# Shaping a nanobody against a Cellulomonas DUF86 protein

The target is a DUF86 domain-containing protein from Cellulomonas: MKRTTTDLADDALEHLTLIRRYVGEYGLDEEVALDAVALHLSSALDCIGKMPAADRDAACGSEWPQIRSLRNRIAHGYLWIEADVVRGVVREHLDGLEQRLVALVARPDPDV

The starting binder is a nanobody (VHH) of 112 residues: EVQLVESGGGLVQAGGSLRLSCVASGITIEDRLMAWYRQPPGNERDWVATIYDGRTFYADSVKGRFTVSRDNAKNTLYLQMNSLEPEDTATYYCWDHKDNIWGQGTLVTVSS

A model of the two together, with the target as the first chain:
Amino acid sequence: MKRTTTDLADDALEHLTLIRRYVGEYGLDEEVALDAVALHLSSALDCIGKMPAADRDAACGSEWPQIRSLRNRIAHGYLWIEADVVRGVVREHLDGLEQRLVALVARPDPDV
Amino acid sequence: EVQLVESGGGLVQAGGSLRLSCVASGITIEDRLMAWYRQPPGNERDWVATIYDGRTFYADSVKGRFTVSRDNAKNTLYLQMNSLEPEDTATYYCWDHKDNIWGQGTLVTVSS
């Protein structure tokens, strides 16, 4: 049984919170922290990927194919993804992704 | 048992300010996604502002005029409302996303 968009957004937001905690404690240059960040980023993107297309597009905009490709590369990816791609996503896209996920959770009628 | 209790509503002239409080019991509000909603007379409940993990998000209609914050030591969520307009007249509700708990509301009336 599939979880609701709100359930998936909650799980994704928890992963983003952990990303911020690791970045705040260790920075983006520590290899062990970066591994944890990449894992949580991949997990957050997987949650988004399970959403209905309209909700996924609200979270990601027209960039969902690129975001899915990134998630797949991270999941396979310490063989062929550069750490700089993960750093770039965290520096440049995390805030926007979080804002859009919060908007999905904070709907005008969150009970229904 | 989780309870949220709002206070600080009242009658204020347009251009004035109010600060609403929401005291939580039965939960620790630190790190929770918490929000303010409002219900204008005869209308549906509308999202106003959200605080999550130290970051804040606002509806377009209140950006620059309202500020959501929290005091973890007092377990209290605040909404500072400045430059109030008659269309801000509503019952304001505090909401805890995780447990889907609402307060009873506090009425704000803005006169022209």
């Amino acid at each position: 049984m599939k979880r609701t968009t709100t359930d998936l957004a909650d799980d994704a937001l928890e992963h983003l919170t952990l990303i911020r905690r690791y970045v705040g404690e260790y920075g983006l240059d520590e290899e062990v922290a970066l591994d944890a960040v990449a894992l949580h980023l991949s997990s957050a993107l997987d949650c988004i990927g399970k959403m209905p297309a309209a909700d996924r597009d609200a979270a990601c905009g027209s960039e969902w194919p690129q975001i899915r490709s990134l998630r797949n590369r991270i999941a396979h990816g310490y063989l062929w993804i550069e750490a700089d791609v993960v750093r770039g996503v965290v520096r440049e896209h995390l805030d926007g992704l979080e804002q859009r996920l919060v908007a999905l959770v904070a709907r005008p009628d969150p009970d229904v | 048992e989780v309870q949220l209790v709002e206070s600080g509503g009242g009658l204020v002239q347009a251009g004035g300010s109010l600060r609403l409080s929401c005291v939580a019991s039965g939960i620790t509000i630190e790190d929770r996604l918490m929000a303010w909603y409002r219900q204008p007379p005869g209308n549906e409940r509308d999202w106003v502002a959200t605080i999550y993990d130290g970051r804040t998000f606002y509806a377009d209609s209140v950006k620059g005029r309202f500020t959501v914050s929290r005091d973890n030591a007092k377990n209290t969520l605040y909404l500072q409302m400045n430059s109030l307009e008659p269309e801000d007249t509503a019952t304001y509700y505090c909401w805890d996303h995780k447990d889907n708990i609402w307060g009873q509301g506090t009425l704000v009336t803005v006169s022209s």

The site spans two helical stretches of the target. One presents Asp10, Leu13, Glu14, Thr17, Arg20 and Arg21. The other runs from the polar Asp95, Glu98 and Gln99 to a nonpolar patch around Val102 and Val105, then gives way to a tail carrying Pro108 and Pro110. Both chains are numbered sequentially, without an antibody numbering scheme.

Each round alters the working design, meaning the best one so far. All structures and outcomes here are computed predictions, not measurements.

## The base of CDR3 and the CDR2 loop

Round 1 makes the replacement W95I in CDR3, where the binder's Trp95 rests against the target's Pro110. With W95I, the predicted affinity falls. The variant has no reliable modelled position on the target, but isoleucine may be a poor substitute for a broad ring lying against proline.

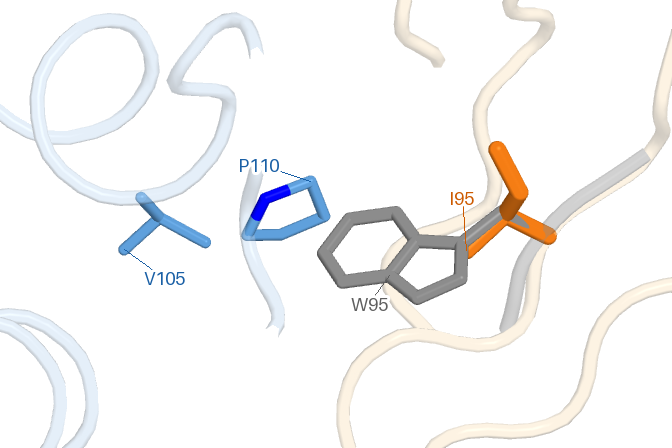
W95I is laid onto the earlier design's pose near Val105 and Pro110, with the old side chain gray, the new one orange and the target's residues blue. In every panel, a dashed line is a polar contact in that particular model; some don't hold up in repeat predictions, and the text doesn't count them.

Round 2 tries Y52W in CDR2. The binder's Tyr52 lies against the target's Leu13 and hydrogen bonds to that residue's backbone and to Thr17. In this binder, the replacement impairs predicted binding. The new contacts are uncertain, though tryptophan is bulkier and lacks the hydroxyl that probably makes those bonds.

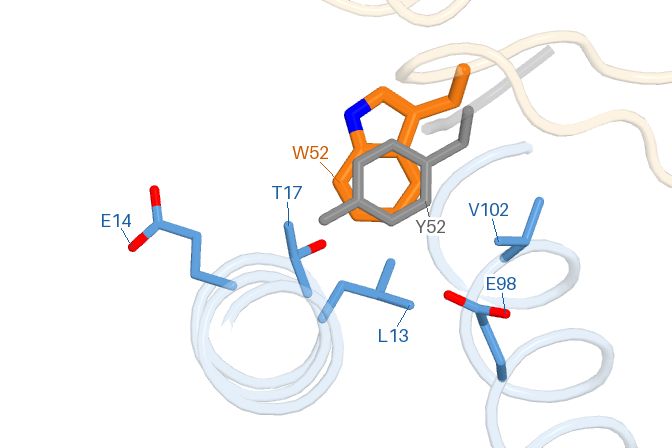
Y52W is shown with the target's Leu13, Glu14, Thr17, Glu98 and Val102.

Round 3 replaces the same tyrosine, the partner of the target's Leu13 and Thr17, through Y52D. Carrying it, the binder forms a weaker modelled interaction than the working design. No dependable pose emerges. Aspartate may be too short, and it would bring negative charge near the target's Glu14 and Glu98.

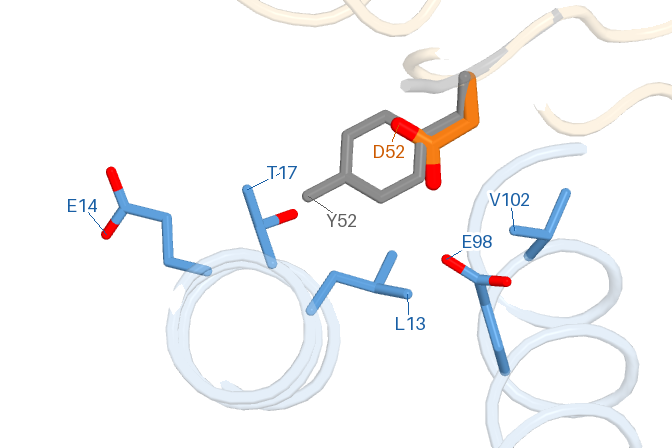
Y52D is laid onto the earlier design's pose beside the target's Leu13, Glu14, Thr17 and Glu98.

Round 4 tests R55K. The binder's Arg55, also in CDR2, forms a salt bridge with the target's Glu98 and lies against Arg20 despite their shared charge. Relative to the working design, computed binding deteriorates. The geometry is unresolved, but since lysine keeps the charge, arginine's reach or flat tip probably matters.

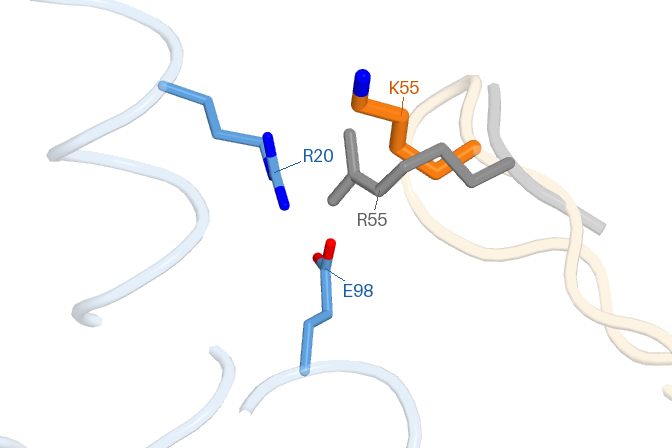
R55K is shown with the target's Arg20 and Glu98.

## CDR1 and its neighbors

Round 5 introduces L33G in CDR1, where the binder's Leu33 leans on the target's Val105. The replacement is predicted to weaken binding. The variant cannot be placed with confidence, though removing the side chain would give up that nonpolar contact and might loosen the loop.

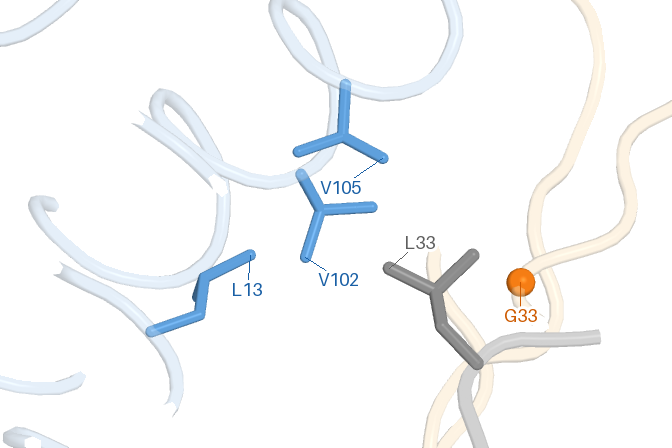
L33G is shown with the target's Leu13, Val102 and Val105.

Round 6 combines L33R, Y52R and D53Y. The original leucine meets the target's Val105, the tyrosine bonds to Leu13 and Thr17, and the aspartate grazes Thr17 and Arg20. This variant is expected to bind less tightly than the working design. With three simultaneous changes and no trustworthy pose, no single replacement can take the blame.

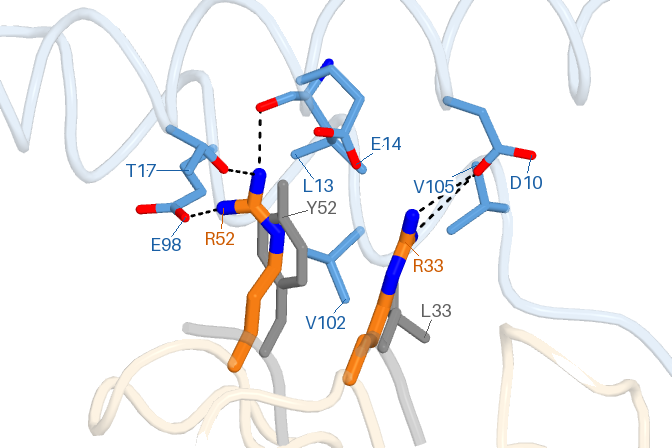
Y52R and L33R are shown with target residues including Asp10, Leu13, Glu14, Thr17 and Val105.

Round 7 tries L33V, shortening the leucine that touches the target's Val105. The computed affinity drops. The new arrangement is unclear, but valine is also nonpolar, which suggests that leucine's length or shape helps in the starting design.

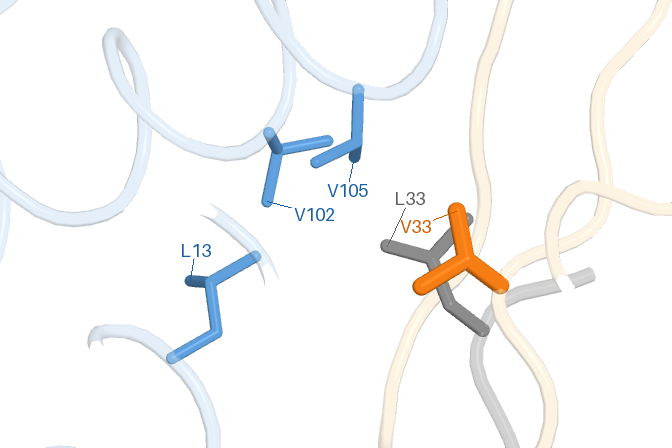
L33V is shown with the target's Leu13, Val102 and Val105.

## CDR3 and the target's tail

Round 8 makes W95F, putting a smaller ring in place of the tryptophan on the target's Pro110. Introduced here, it impairs modelled binding. Its contacts cannot be read reliably, but an aromatic ring alone seems insufficient to stand in for tryptophan. The working design is still the starting sequence.

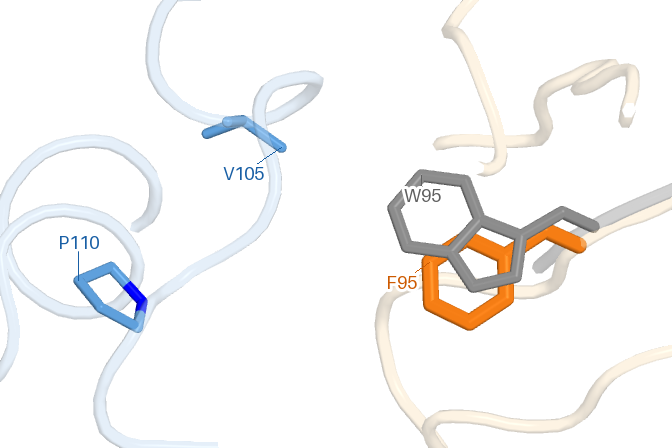
W95F is shown with the target's Val105 and Pro110.

Round 9 makes W95R, exchanging that same partner of the target's Pro110 for a long, charged side chain. The predicted interaction is stronger, and W95R joins the working design. The binder's Arg95 gives up the proline contact and only brushes the target's Val105, so the contacts do not explain the gain.

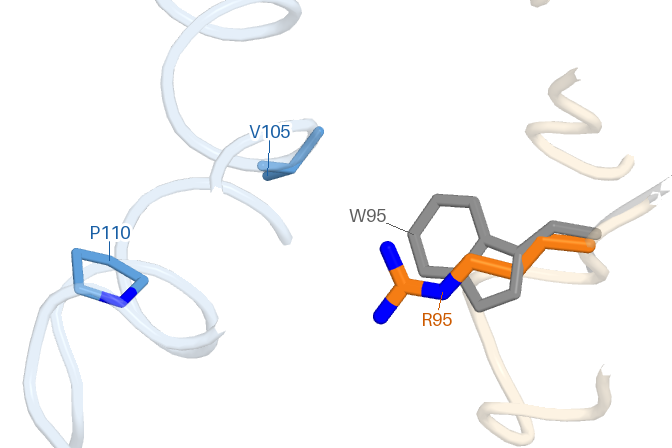
W95R is shown with the target's Val105 and Pro110.

## The loops across the helical face

Round 10 tries Y52R alone. In the working design, Tyr52 now sits against the target's Leu13 and hydrogen bonds to Thr17. Computed binding improves greatly, and the replacement is carried forward.

The binder's Arg52 keeps both contacts while adding a hydrogen bond to the target's Leu13 backbone and a salt bridge with Glu14. Arginine probably suits this spot because its stem can cover leucine while its tip reaches several polar partners. Round 6 contains the same replacement, but with two others and without Arg95, a reminder that a losing combination can hide a useful change.

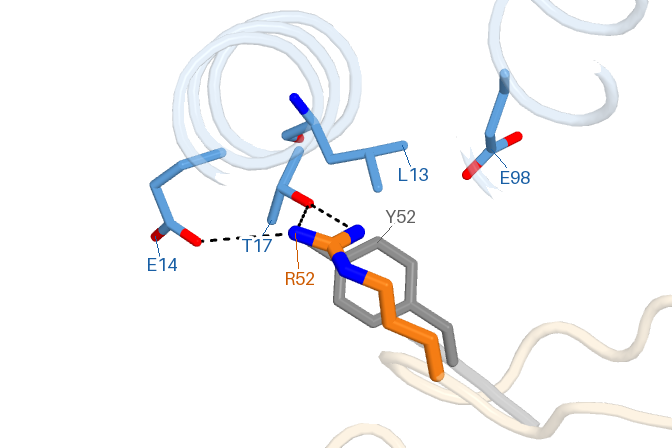
Y52R is shown with the target's Leu13, Glu14, Thr17 and Glu98.

Round 11 tests D53E in CDR2, where the binder's Asp53 just reaches the target's Thr17 and Arg21. Binding is predicted to stay about the same, and the working design keeps aspartate. The longer Glu53 settles against Thr17 and forms a salt bridge with Arg21. The cost of pulling charged groups out of water may cancel the benefit.

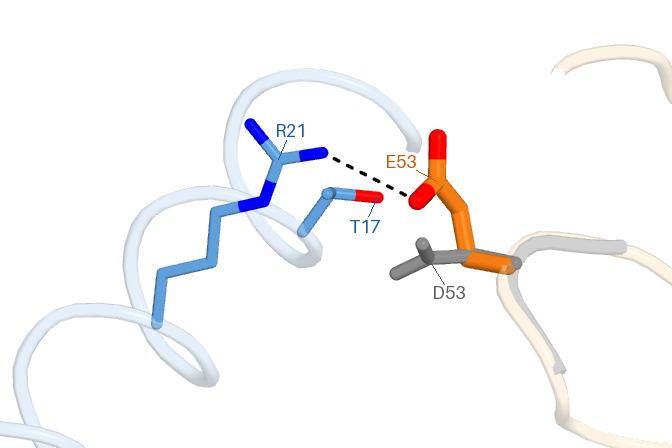
D53E is shown with the target's Thr17 and Arg21.

Round 12 combines R55Y, R95L and H97N. The binder's Arg55 now forms salt bridges with the target's Asp95 and Glu98, its Arg95 skims Val105 and Ala106, and its His97 in CDR3 hydrogen bonds to Asp10 and touches Val105. The variant is expected to bind far less tightly than the working design. It has no convincing pose. Losing partners for three acidic target residues is a plausible cause, though the effects cannot be separated.

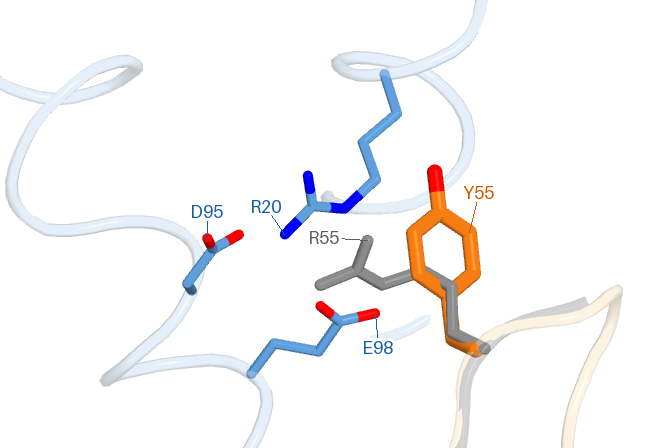
R55Y is laid onto the earlier design's pose beside the target's Arg20, Asp95 and Glu98.

Round 13 combines D31N, L33N and D53E. The binder's Asp31 in CDR1 has no consistent target contact, its Leu33 now only grazes Val105, and its Asp53 lightly touches Thr17 and Arg21. With these replacements, the predicted affinity rises, and all three enter the working design.

The two asparagines touch the target no more than their predecessors, while Glu53 again meets Thr17 and pairs with Arg21. Elsewhere, the binder's framework Trp47 gains contact with the target's Val102 and Ala103, and its Tyr58 backbone bonds to Gln99. Its Arg52 loses the bond to the target's Leu13 backbone. The binder may have shifted into a better overall fit, but no one replacement can be credited.

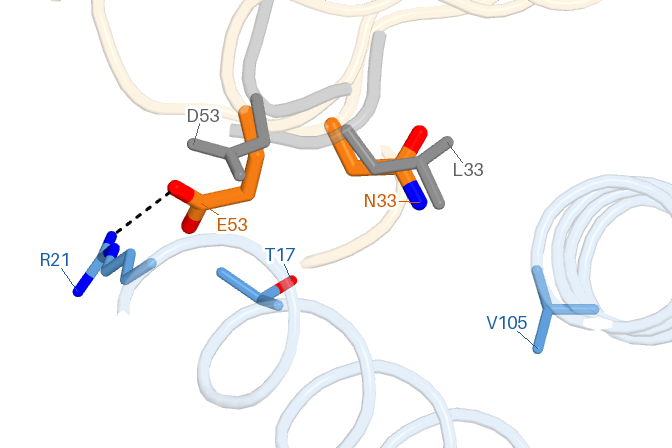
D53E and L33N are shown with the target's Thr17, Arg21 and Val105.

Round 14 makes R52K. In the current pose, the binder's Arg52 lies on the target's Leu13 and hydrogen bonds to Thr17. Relative to the working design, modelled binding deteriorates sharply. The lysine's placement is uncertain, but positive charge alone appears insufficient, perhaps because lysine lacks arginine's broad hydrogen-bonding tip.

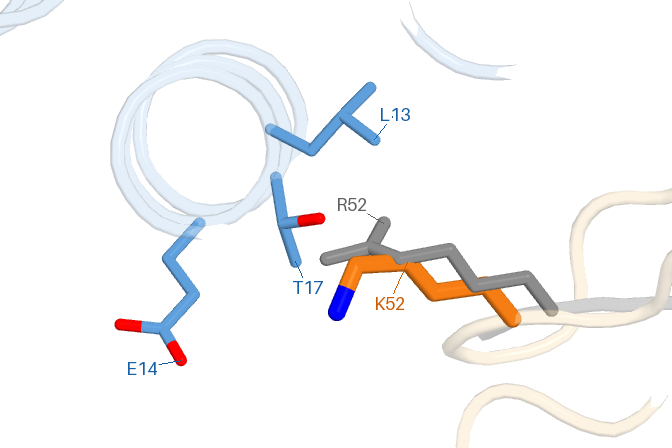
R52K is shown with the target's Leu13, Glu14 and Thr17.

Round 15 tries Y58G in CDR2, where the binder's Tyr58 bonds through its backbone to the target's Gln99. The replacement is predicted to leave binding roughly unchanged, and tyrosine stays. Gly58 makes the same bond, which probably explains why the side chain is dispensable.

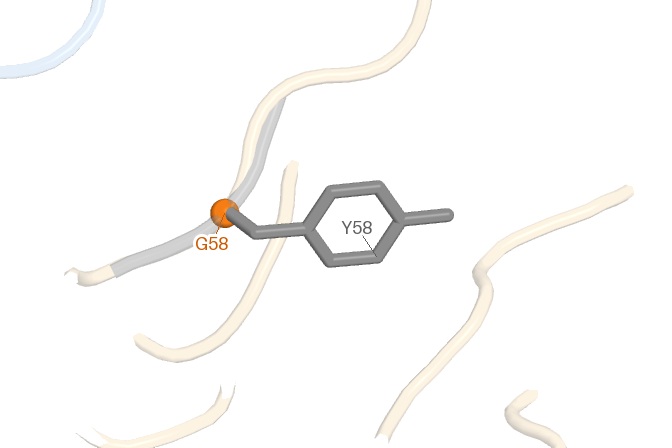
Y58G is shown with no target residue close enough to be drawn.

## Contacts around the target's Val105 and Thr17

Round 16 introduces R95V, where the binder's Arg95 makes only glancing contact with the target's Val105 and Ala106. The variant is expected to bind much less tightly than the working design. Val95 finds no lasting contact, and two hydrogen bonds disappear elsewhere: binder Arg52 to target Thr17, and binder His97 to target Asp10. Arg95 may therefore help position other parts of the binder.

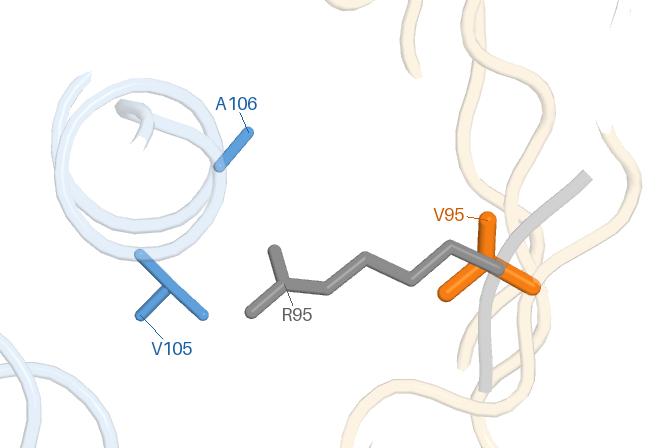
R95V is shown with the target's Val105 and Ala106.

Round 17 tests R95Y at the same lightly touching position beside the target's Val105 and Ala106. The computed affinity falls steeply. Tyr95 also fails to engage the target consistently, and the binder's Arg52 again loses its bond to Thr17. Bulk apparently cannot supply whatever indirect support arginine gives.

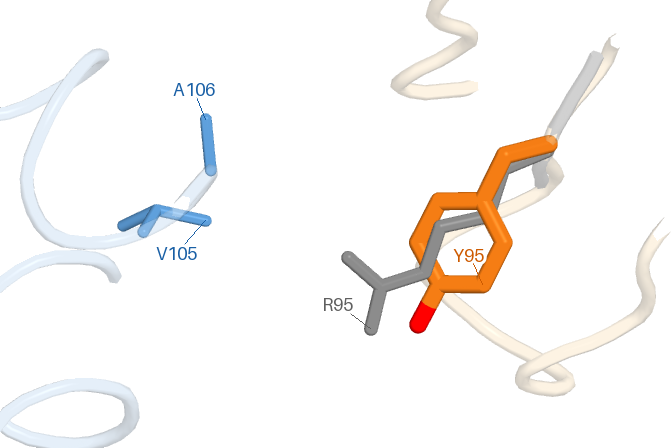
R95Y is shown with the target's Val105 and Ala106.

Round 18 makes R52L, replacing the arginine that covers the target's Leu13 and bonds to Thr17. In this binder, it severely impairs predicted binding. Leu52 scarcely reaches either residue, and the binder's Tyr58 loses its backbone bond to the target's Gln99. Leucine is shorter and its side chain cannot hydrogen bond, which likely accounts for the loss.

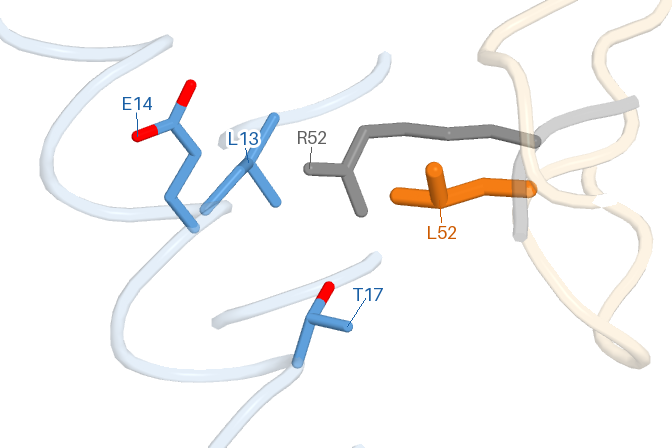
R52L is shown with the target's Leu13, Glu14 and Thr17.

Round 19 combines R52W, R55V and F57S in CDR2. The binder's Arg52 engages the target's Leu13 and Thr17, its Arg55 pairs with Asp95 and Glu98, and its Phe57 lies across Glu98 and Val102. Carrying all three, the binder forms a far weaker modelled interaction than the working design. No reliable pose is available to divide the blame, but the variant probably sacrifices polar and nonpolar contacts together.

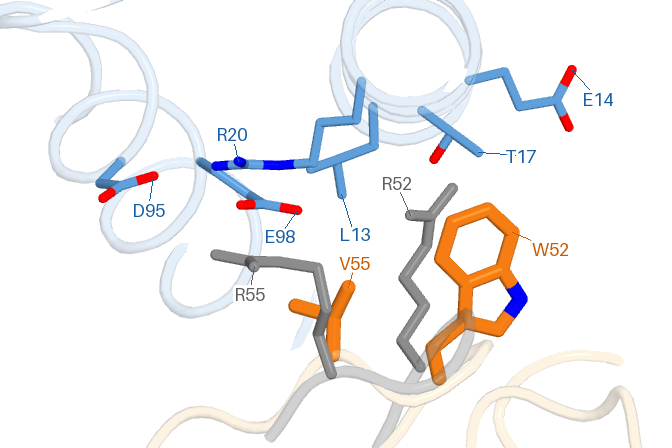
R55V and R52W are laid onto the earlier design's pose beside the target's Leu13, Glu14, Thr17, Arg20, Asp95 and Glu98.

## The whole interface

The best design comes from round 13 and carries D31N, L33N, Y52R, D53E and W95R: EVQLVESGGGLVQAGGSLRLSCVASGITIENRNMAWYRQPPGNERDWVATIREGRTFYADSVKGRFTVSRDNAKNTLYLQMNSLEPEDTATYYCRDHKDNIWGQGTLVTVSS

It is predicted to bind far better than the starting nanobody, and its interface is modelled with confidence.

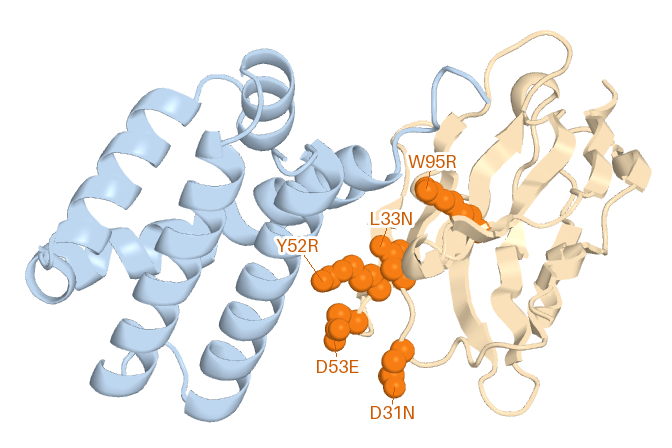
The final complex shows the target in pale blue and the binder in pale orange, with side chains that differ from the start as orange spheres.

The predictions favor long, charged side chains in CDR2. The binder's position 52 wants arginine against the target's Leu13 and Thr17, and position 55 wants arginine reaching the target's Asp95 and Glu98. Glutamate at binder position 53 pairs with the target's Arg21, though it brings no clear gain alone. Arginine is also favored at binder position 95, apparently for indirect reasons.

Around these, the binder's Tyr37, Trp47, Thr50 and Phe57 cover the target's nonpolar stretch from Val102 to Pro108, and its His97 bonds to Asp10. None of these is tested alone, so their individual worth is uncertain. Binder position 58 seems to need only its backbone, while position 33 accepts asparagine in combination, although glycine and valine do poorly there in the starting design.

The predictions argue against treating lysine as a substitute for arginine at binder positions 52 and 55. They also disfavor aspartate, leucine or tryptophan at 52, and nonpolar or aromatic side chains in place of arginine at 95, however little that arginine seems to touch.